# Mutating a minibinder against a Bacillales flavodoxin-like protein

The target is a flavodoxin-like domain-containing protein from Bacillales, possibly a single domain of a longer chain. Its site combines a helical face, bearing both hydrophobic and charged side chains, with neighbouring loops and strands.

Target sequence: MRTLVLYESLSGNTSRLAAIIAEMLEDKGVAVTIQPLRTFLNLKKEEGLALIQDKQKILIGTYTDDTHEPLELVEELLEEYDLAHADVAAFGTGDTQWGDRYCFAAREIARVYESAYPVLKIEQMPARNDLVTIEKWLEAMGSE

Starting binder, 68 residues: SLSPRERAFEQRVFFRKIRMVGALPEAEQRVSLANPDFQEYLLENREFAELDPEVQRIYDSLMELWNQ

Predicted starting complex, target first:
Amino acid sequence: MRTLVLYESLSGNTSRLAAIIAEMLEDKGVAVTIQPLRTFLNLKKEEGLALIQDKQKILIGTYTDDTHEPLELVEELLEEYDLAHADVAAFGTGDTQWGDRYCFAAREIARVYESAYPVLKIEQMPARNDLVTIEKWLEAMGSE
Amino acid sequence: SLSPRERAFEQRVFFRKIRMVGALPEAEQRVSLANPDFQEYLLENREFAELDPEVQRIYDSLMELWNQ
């Protein structure tokens, strides 16, 4: 089983979440490739297609802020690549003080890709008490 | 306190996070280093950096950049 993790992070919260996800998946014997979304989108098309085509799961994570940058990158991903062969799931970090906009970018990713999985939402920097939540989320995706 | 298994997991996450930041362009590294939570993470986990030569090299580079 092969999984691709694409993430976009500004302050480091989302990249730390992506690192935790990758280590948990590898502990379960899943082969994981992890890349910043911006880095992935800068690859030549042939290289990007090669990276995607053999992945059964693609996890896409980002942060939510006042800018549109994370969602603009997701829009570019949607325009440039077809992910219909894979199970897509979304994760994100945010601040609950945003109310209805908490983890909005991650929720939009799940909507656009019609993900069958709940969105993983973590407040700010992932902490030790978030590990159970993350692990349960990953196990739900593995049990079809 | 952390069990040996929990500590080993945190060490692997730290190694991966340091390598991920080390692979970023310098401008993006500076954005990460401006985050107080990441600053605290670097300081709290300094002992882990000493356990792997590649991680140590990247960690030292980040610390030098942060002190500029």

All structures and outcomes here come from computation, and none is measured. Each mutant is built on and compared with the working design, the best so far.

## 1. p.Val13Met

The p.Val13Met mutant shows reduced predicted binding. Val13, in binder helix 1, rests against target Ile20 and Glu23. With methionine the binder adopts a different pose, in which Met13 meets target Glu72, Leu73 and Glu76. The longer side chain may not fit the original space, and valine stays.

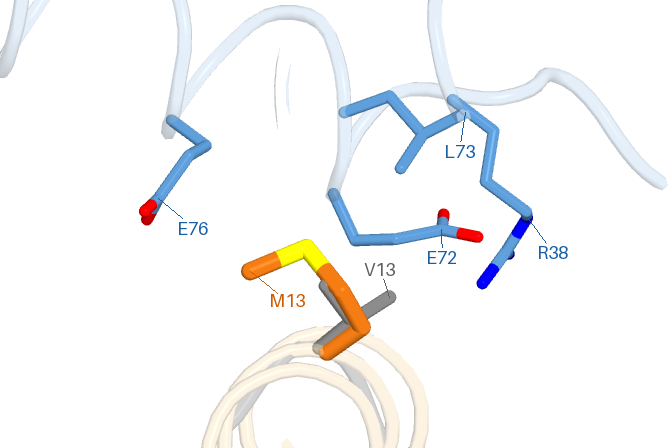
The p.Val13Met site, with the old binder laid onto the new pose, shows the old side chain in gray, the new in orange, and target Arg38, Glu72, Leu73 and Glu76 in blue. The close-ups each come from a single predicted structure, whose polar contacts are dashed; the text goes by what most predictions agree on, which may be fewer bonds.

## 2. p.Val13Ala + p.Val31Arg

Predicted binding after p.Val13Ala + p.Val31Arg is much weaker. Binder Val13 normally covers target Ile20 and Glu23, while Val31 in helix 2 meets target Leu10. The mutant cannot be placed reliably. Shrinking one hydrophobic side chain or making the other long and charged could be responsible, and both mutations are dropped.

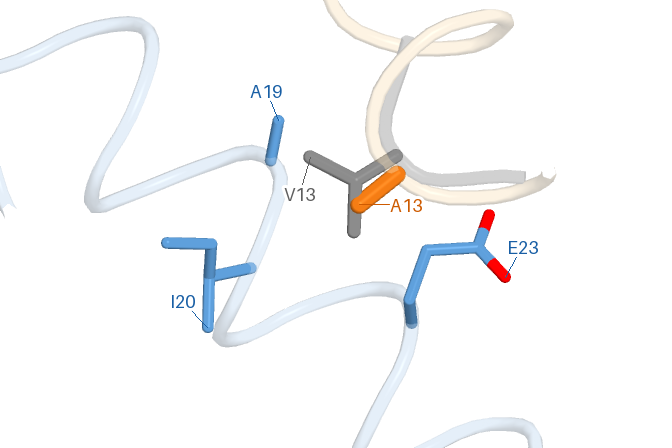
Binder p.Val13Ala is shown with target Ala19, Ile20 and Glu23.

## 3. p.Asp37Ala

Against the working design, the computed outcome for p.Asp37Ala is about even. Asp37, in binder helix 3, lies against target Met125, which alanine only grazes. The carboxylate seems dispensable in this background, but without a gain the working design keeps it.

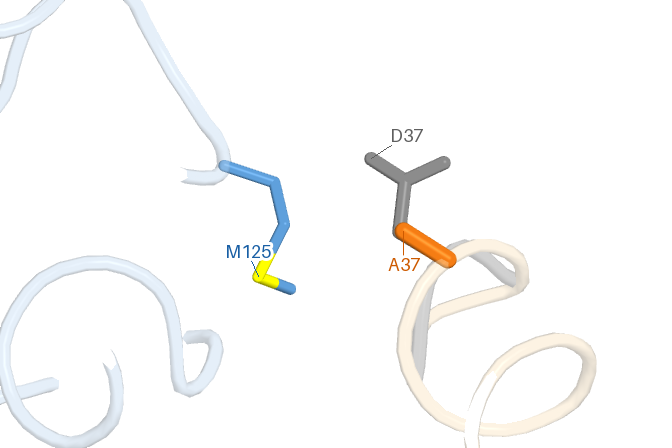
Binder p.Asp37Ala is shown with target Met125.

## 4. p.Arg16Glu

With p.Arg16Glu, the binder is expected to bind far worse. Its helix 1 Arg16 lies across target Ala19, Ala22 and Glu23 and forms salt bridges with Glu23 and Glu26. Glutamate leaves no dependable pose, plausibly because it turns attraction to this acidic patch into repulsion. Arginine stays.

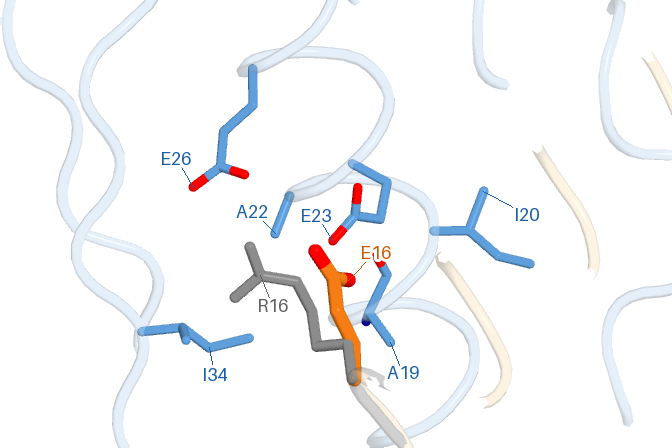
The p.Arg16Glu mutant is laid onto the earlier pose, with target residues including Ala19, Ala22, Glu23 and Glu26.

## 5. p.Val31Ala + p.Phe48Arg

Versus the working design, p.Val31Ala + p.Phe48Arg is predicted to bind better. Binder Ala31 gives up valine's contact with target Leu10, and position 48 in helix 3 has no lasting target contact as either phenylalanine or arginine. The contacts do not explain the gain, and neither mutation can be credited alone. Both enter the working design.

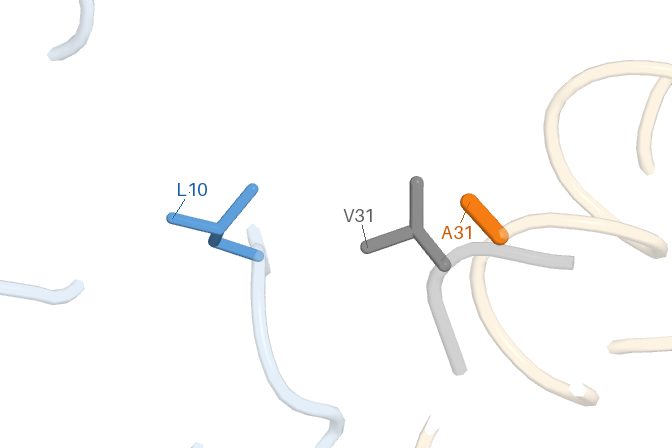
Binder p.Val31Ala is shown with target Leu10.

## 6. p.Arg12Asn

The p.Arg12Asn mutant shows greatly reduced predicted binding. Arg12, in binder helix 1, forms salt bridges with target Glu23 and Asp27. The shorter, neutral asparagine still touches Glu23 but makes neither bridge, suggesting that charge and reach matter more here than contact alone. Arginine is retained.

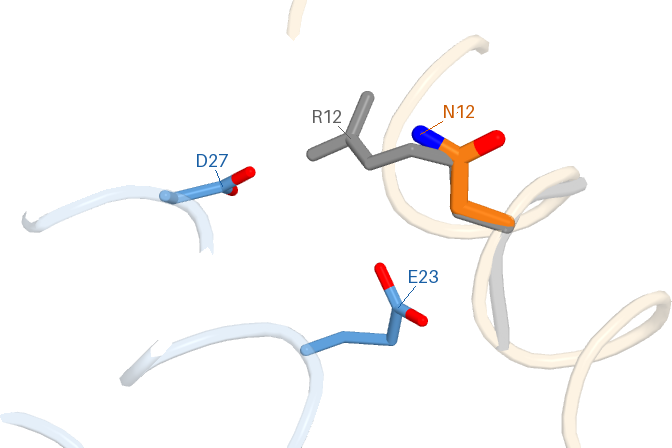
Binder p.Arg12Asn is shown with target Glu23 and Asp27.

## 7. p.Arg16His + p.Asp37Tyr

Modelled binding after p.Arg16His + p.Asp37Tyr is much weaker, and no convincing pose emerges. Histidine, shorter and mostly neutral, is probably a poor replacement for the arginine bridging target Glu23 and Glu26. Tyrosine might also crowd target Met125, which binder Asp37 touches. The effects cannot be separated, and neither mutation is kept.

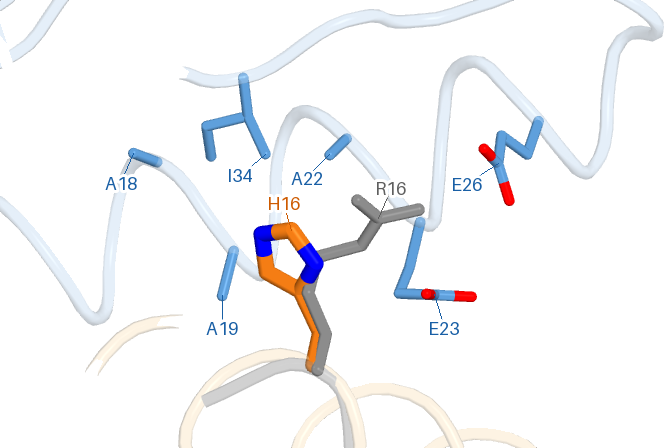
Binder p.Arg16His is laid onto the earlier pose, with target residues including Ala19, Ala22, Glu23 and Glu26.

## 8. p.Arg16Gln + p.Lys17Arg

Against the working design, the computed outcome for p.Arg16Gln + p.Lys17Arg is a large loss, with the binder's placement uncertain. Glutamine has no charge to pair with target Glu23 and Glu26. Next door in helix 1, arginine replaces a lysine that hydrogen-bonds to target Ser15. Lost salt bridges are a plausible cause, though not an isolated one, and the pair is dropped.

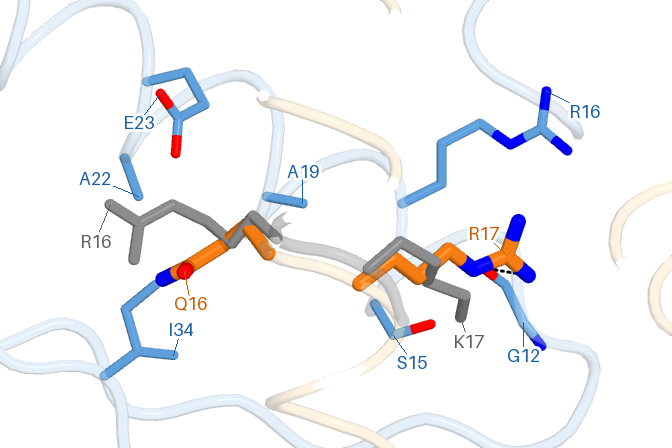
Binder p.Arg16Gln + p.Lys17Arg is shown with target residues including Ser15, Ala19, Ala22 and Glu23.

## 9. p.Asp37Asn

With p.Asp37Asn, the binder is expected to bind far worse. Swapping the acid beside target Met125 for a similarly sized amide leaves no reliable pose. Lost charge is an incomplete explanation, since alanine is tolerated here in the starting design. The contacts leave this unexplained, and aspartate stays.

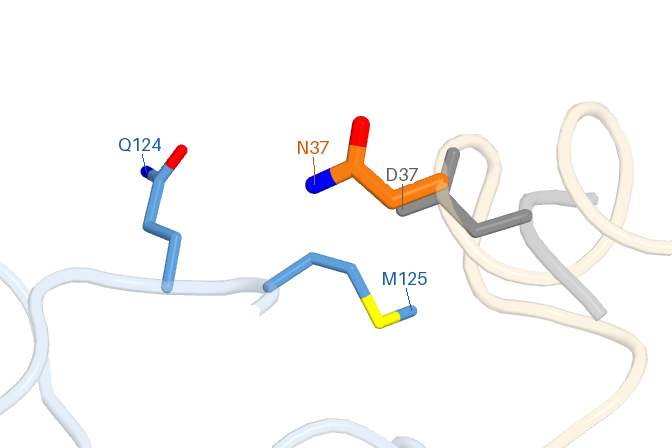
Binder p.Asp37Asn is shown with target Gln124 and Met125.

## 10. p.Glu10Tyr + p.Lys17Arg

Versus the working design, p.Glu10Tyr + p.Lys17Arg is predicted to bind worse. In binder helix 1, position 10 trades a salt bridge with target Arg128 for packing against target Leu131, while binder Glu6 takes up a bridge to Arg128. Binder Arg17 preserves lysine's hydrogen bond to target Ser15. This points tentatively to position 10 as the cost, and neither mutation is kept.

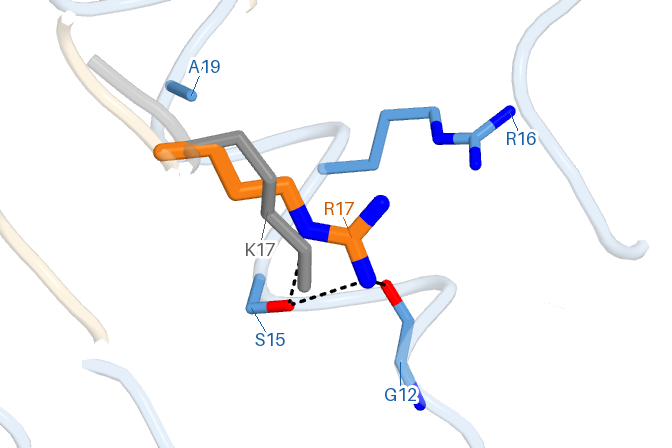
Binder p.Lys17Arg is shown with target Gly12, Ser15, Arg16 and Ala19.

## 11. p.Leu24Tyr

The p.Leu24Tyr mutant shows reduced predicted binding. Leu24, in the binder loop after helix 1, only brushes target Pro36, whereas tyrosine settles against it. Aromatic rings often pair well with proline, so the added contact does not account for the loss. Leucine remains.

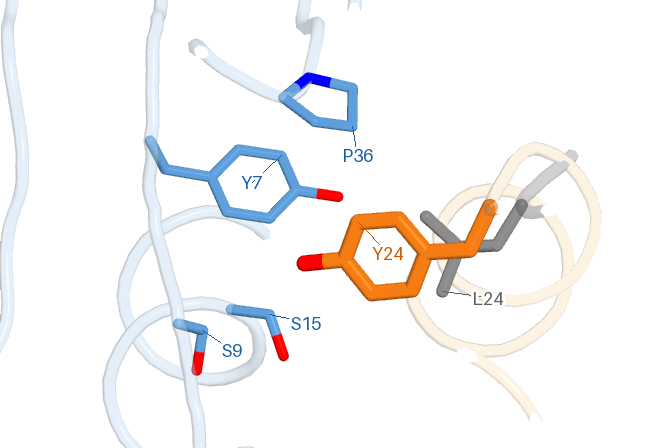
Binder p.Leu24Tyr is shown with target Tyr7, Ser9, Ser15 and Pro36.

## 12. p.Lys17His

Predicted binding after p.Lys17His is stronger. Histidine keeps the hydrogen bond to target Ser15, adds packing against target Ser15 and Arg16, and hydrogen-bonds to that arginine's backbone. Its compact polar ring seems to suit this surface by offering both a flat face and hydrogen-bonding nitrogens.

Elsewhere, binder Asn35 and Tyr41 gain hydrogen bonds to target Asn13 and Arg16 respectively, and binder Phe38 meets target Met125. The benefit may therefore extend across the interface. His17 joins the working design.

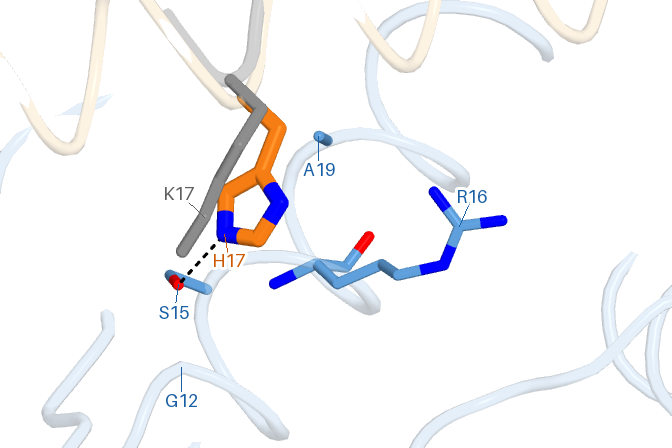
Binder p.Lys17His is shown with target Gly12, Ser15, Arg16 and Ala19.

## 13. p.Glu10Gln

Against the working design, the computed outcome for p.Glu10Gln is a loss. Glutamine is close to glutamate in size but loses the salt bridge with target Arg128 and finds no stable partner. The binder also loses His17's bond to the target Arg16 backbone and Phe38's contact with target Met125. The charge pair may help seat the binder, consistent with mutant 10. Glutamate stays.

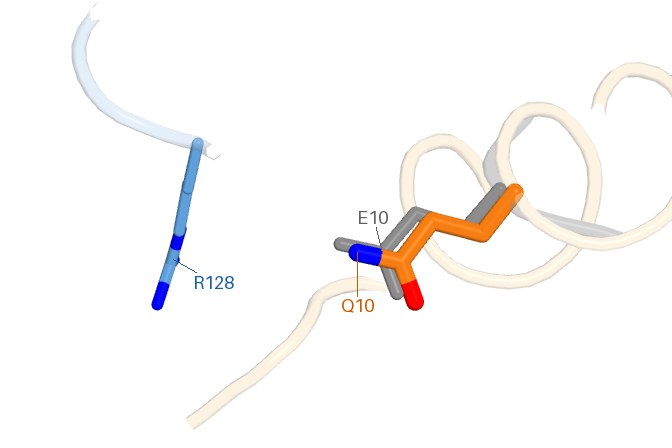
Binder p.Glu10Gln is shown with target Arg128.

## 14. p.Arg16Met + p.Ala31Tyr

With p.Arg16Met + p.Ala31Tyr, the binder is expected to bind far worse. Methionine preserves the packing against target Ala19, Ala22 and Glu23 but loses the bridges to Glu23 and Glu26. Tyrosine leans on target Leu10, which alanine scarcely reaches. Every mutant replacing binder Arg16 fares much worse, suggesting a need for its charge, although tyrosine may contribute here. Both mutations are discarded.

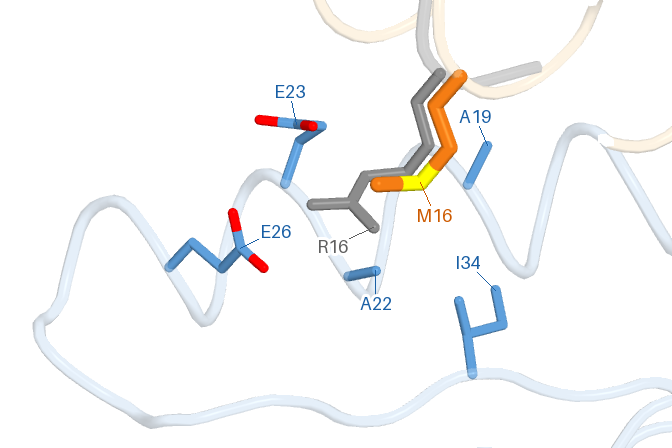
Binder p.Arg16Met is shown with target Ala19, Ala22, Glu23, Glu26 and Ile34.

## 15. p.Asn35Arg

Versus the working design, p.Asn35Arg is predicted to bind worse. Asn35, in a binder loop, hydrogen-bonds to target Asn13 and the backbone of target Ser11; arginine merely rests against Ser11. Binder His17 and Phe38 lose the same contacts as in mutant 13. A new salt bridge between binder Glu28 and target Arg38 apparently cannot compensate. The short amide probably fits this loop better, and it stays.

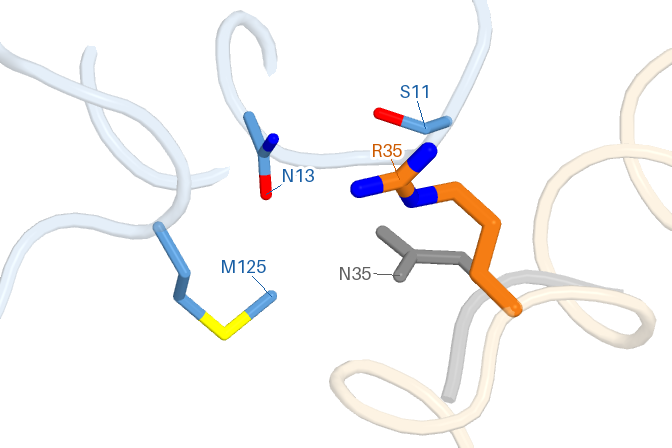
Binder p.Asn35Arg is shown with target Ser11, Asn13 and Met125.

## 16. p.Ser32Met

The p.Ser32Met mutant shows improved predicted binding. Ser32, in binder helix 2, only skims target Leu10, Ser11 and Gly12. Methionine packs against Ser11 and Gly12, and binder His17 gains contact with target Ala19. The longer, flexible side chain probably fills space over the loop, where glycine leaves the backbone accessible. Met32 is kept.

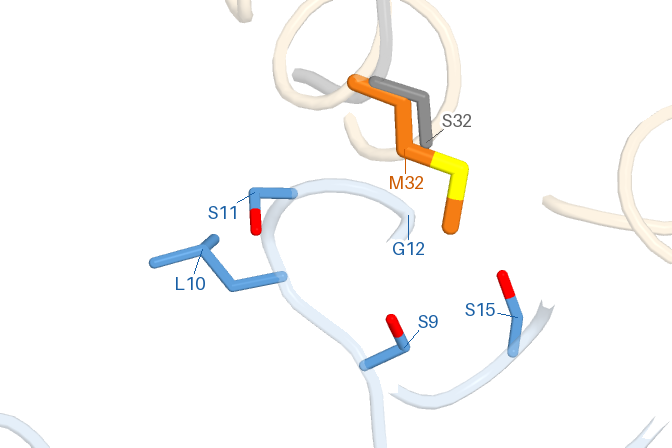
Binder p.Ser32Met is shown with target Ser9, Leu10, Ser11, Gly12 and Ser15.

## The final design

The best design carries p.Lys17His + p.Val31Ala + p.Ser32Met + p.Phe48Arg. It is predicted to bind far better than the starting binder, with a confidently modelled interface.

Final sequence: SLSPRERAFEQRVFFRHIRMVGALPEAEQRAMLANPDFQEYLLENRERAELDPEVQRIYDSLMELWNQ

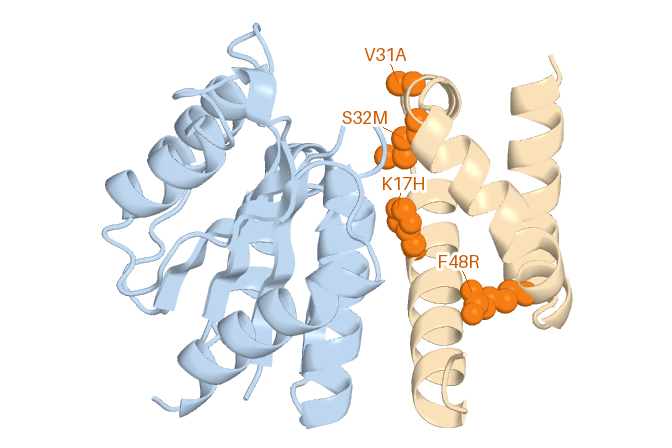
The whole final complex shows the target in pale blue and the binder in pale orange, with side chains that differ from the start as orange spheres.

## What this target wants from a binder

The predictions favor complementary charges along binder helix 1: Arg12 and Arg16 facing target Glu23, Glu26 and Asp27, and Glu10 facing target Arg128. They prefer compact valine at binder position 13 and histidine at 17, where one ring both packs and hydrogen-bonds. Around target Ser11 and Gly12, they favor flexible methionine at binder position 32 and a short amide at 35.

Binder Phe9, Met20, Phe38 and Tyr41 supply further modelled packing, though their alternatives are untested. Binder Ala31 and Arg48 are supported only as a pair.

The predictions disfavor neutralizing or reversing those helix 1 charges, and placing methionine at binder position 13, tyrosine at 24, arginine at 35 or asparagine at 37. Added contact alone does not ensure better predicted binding, particularly when a salt bridge is lost along the way.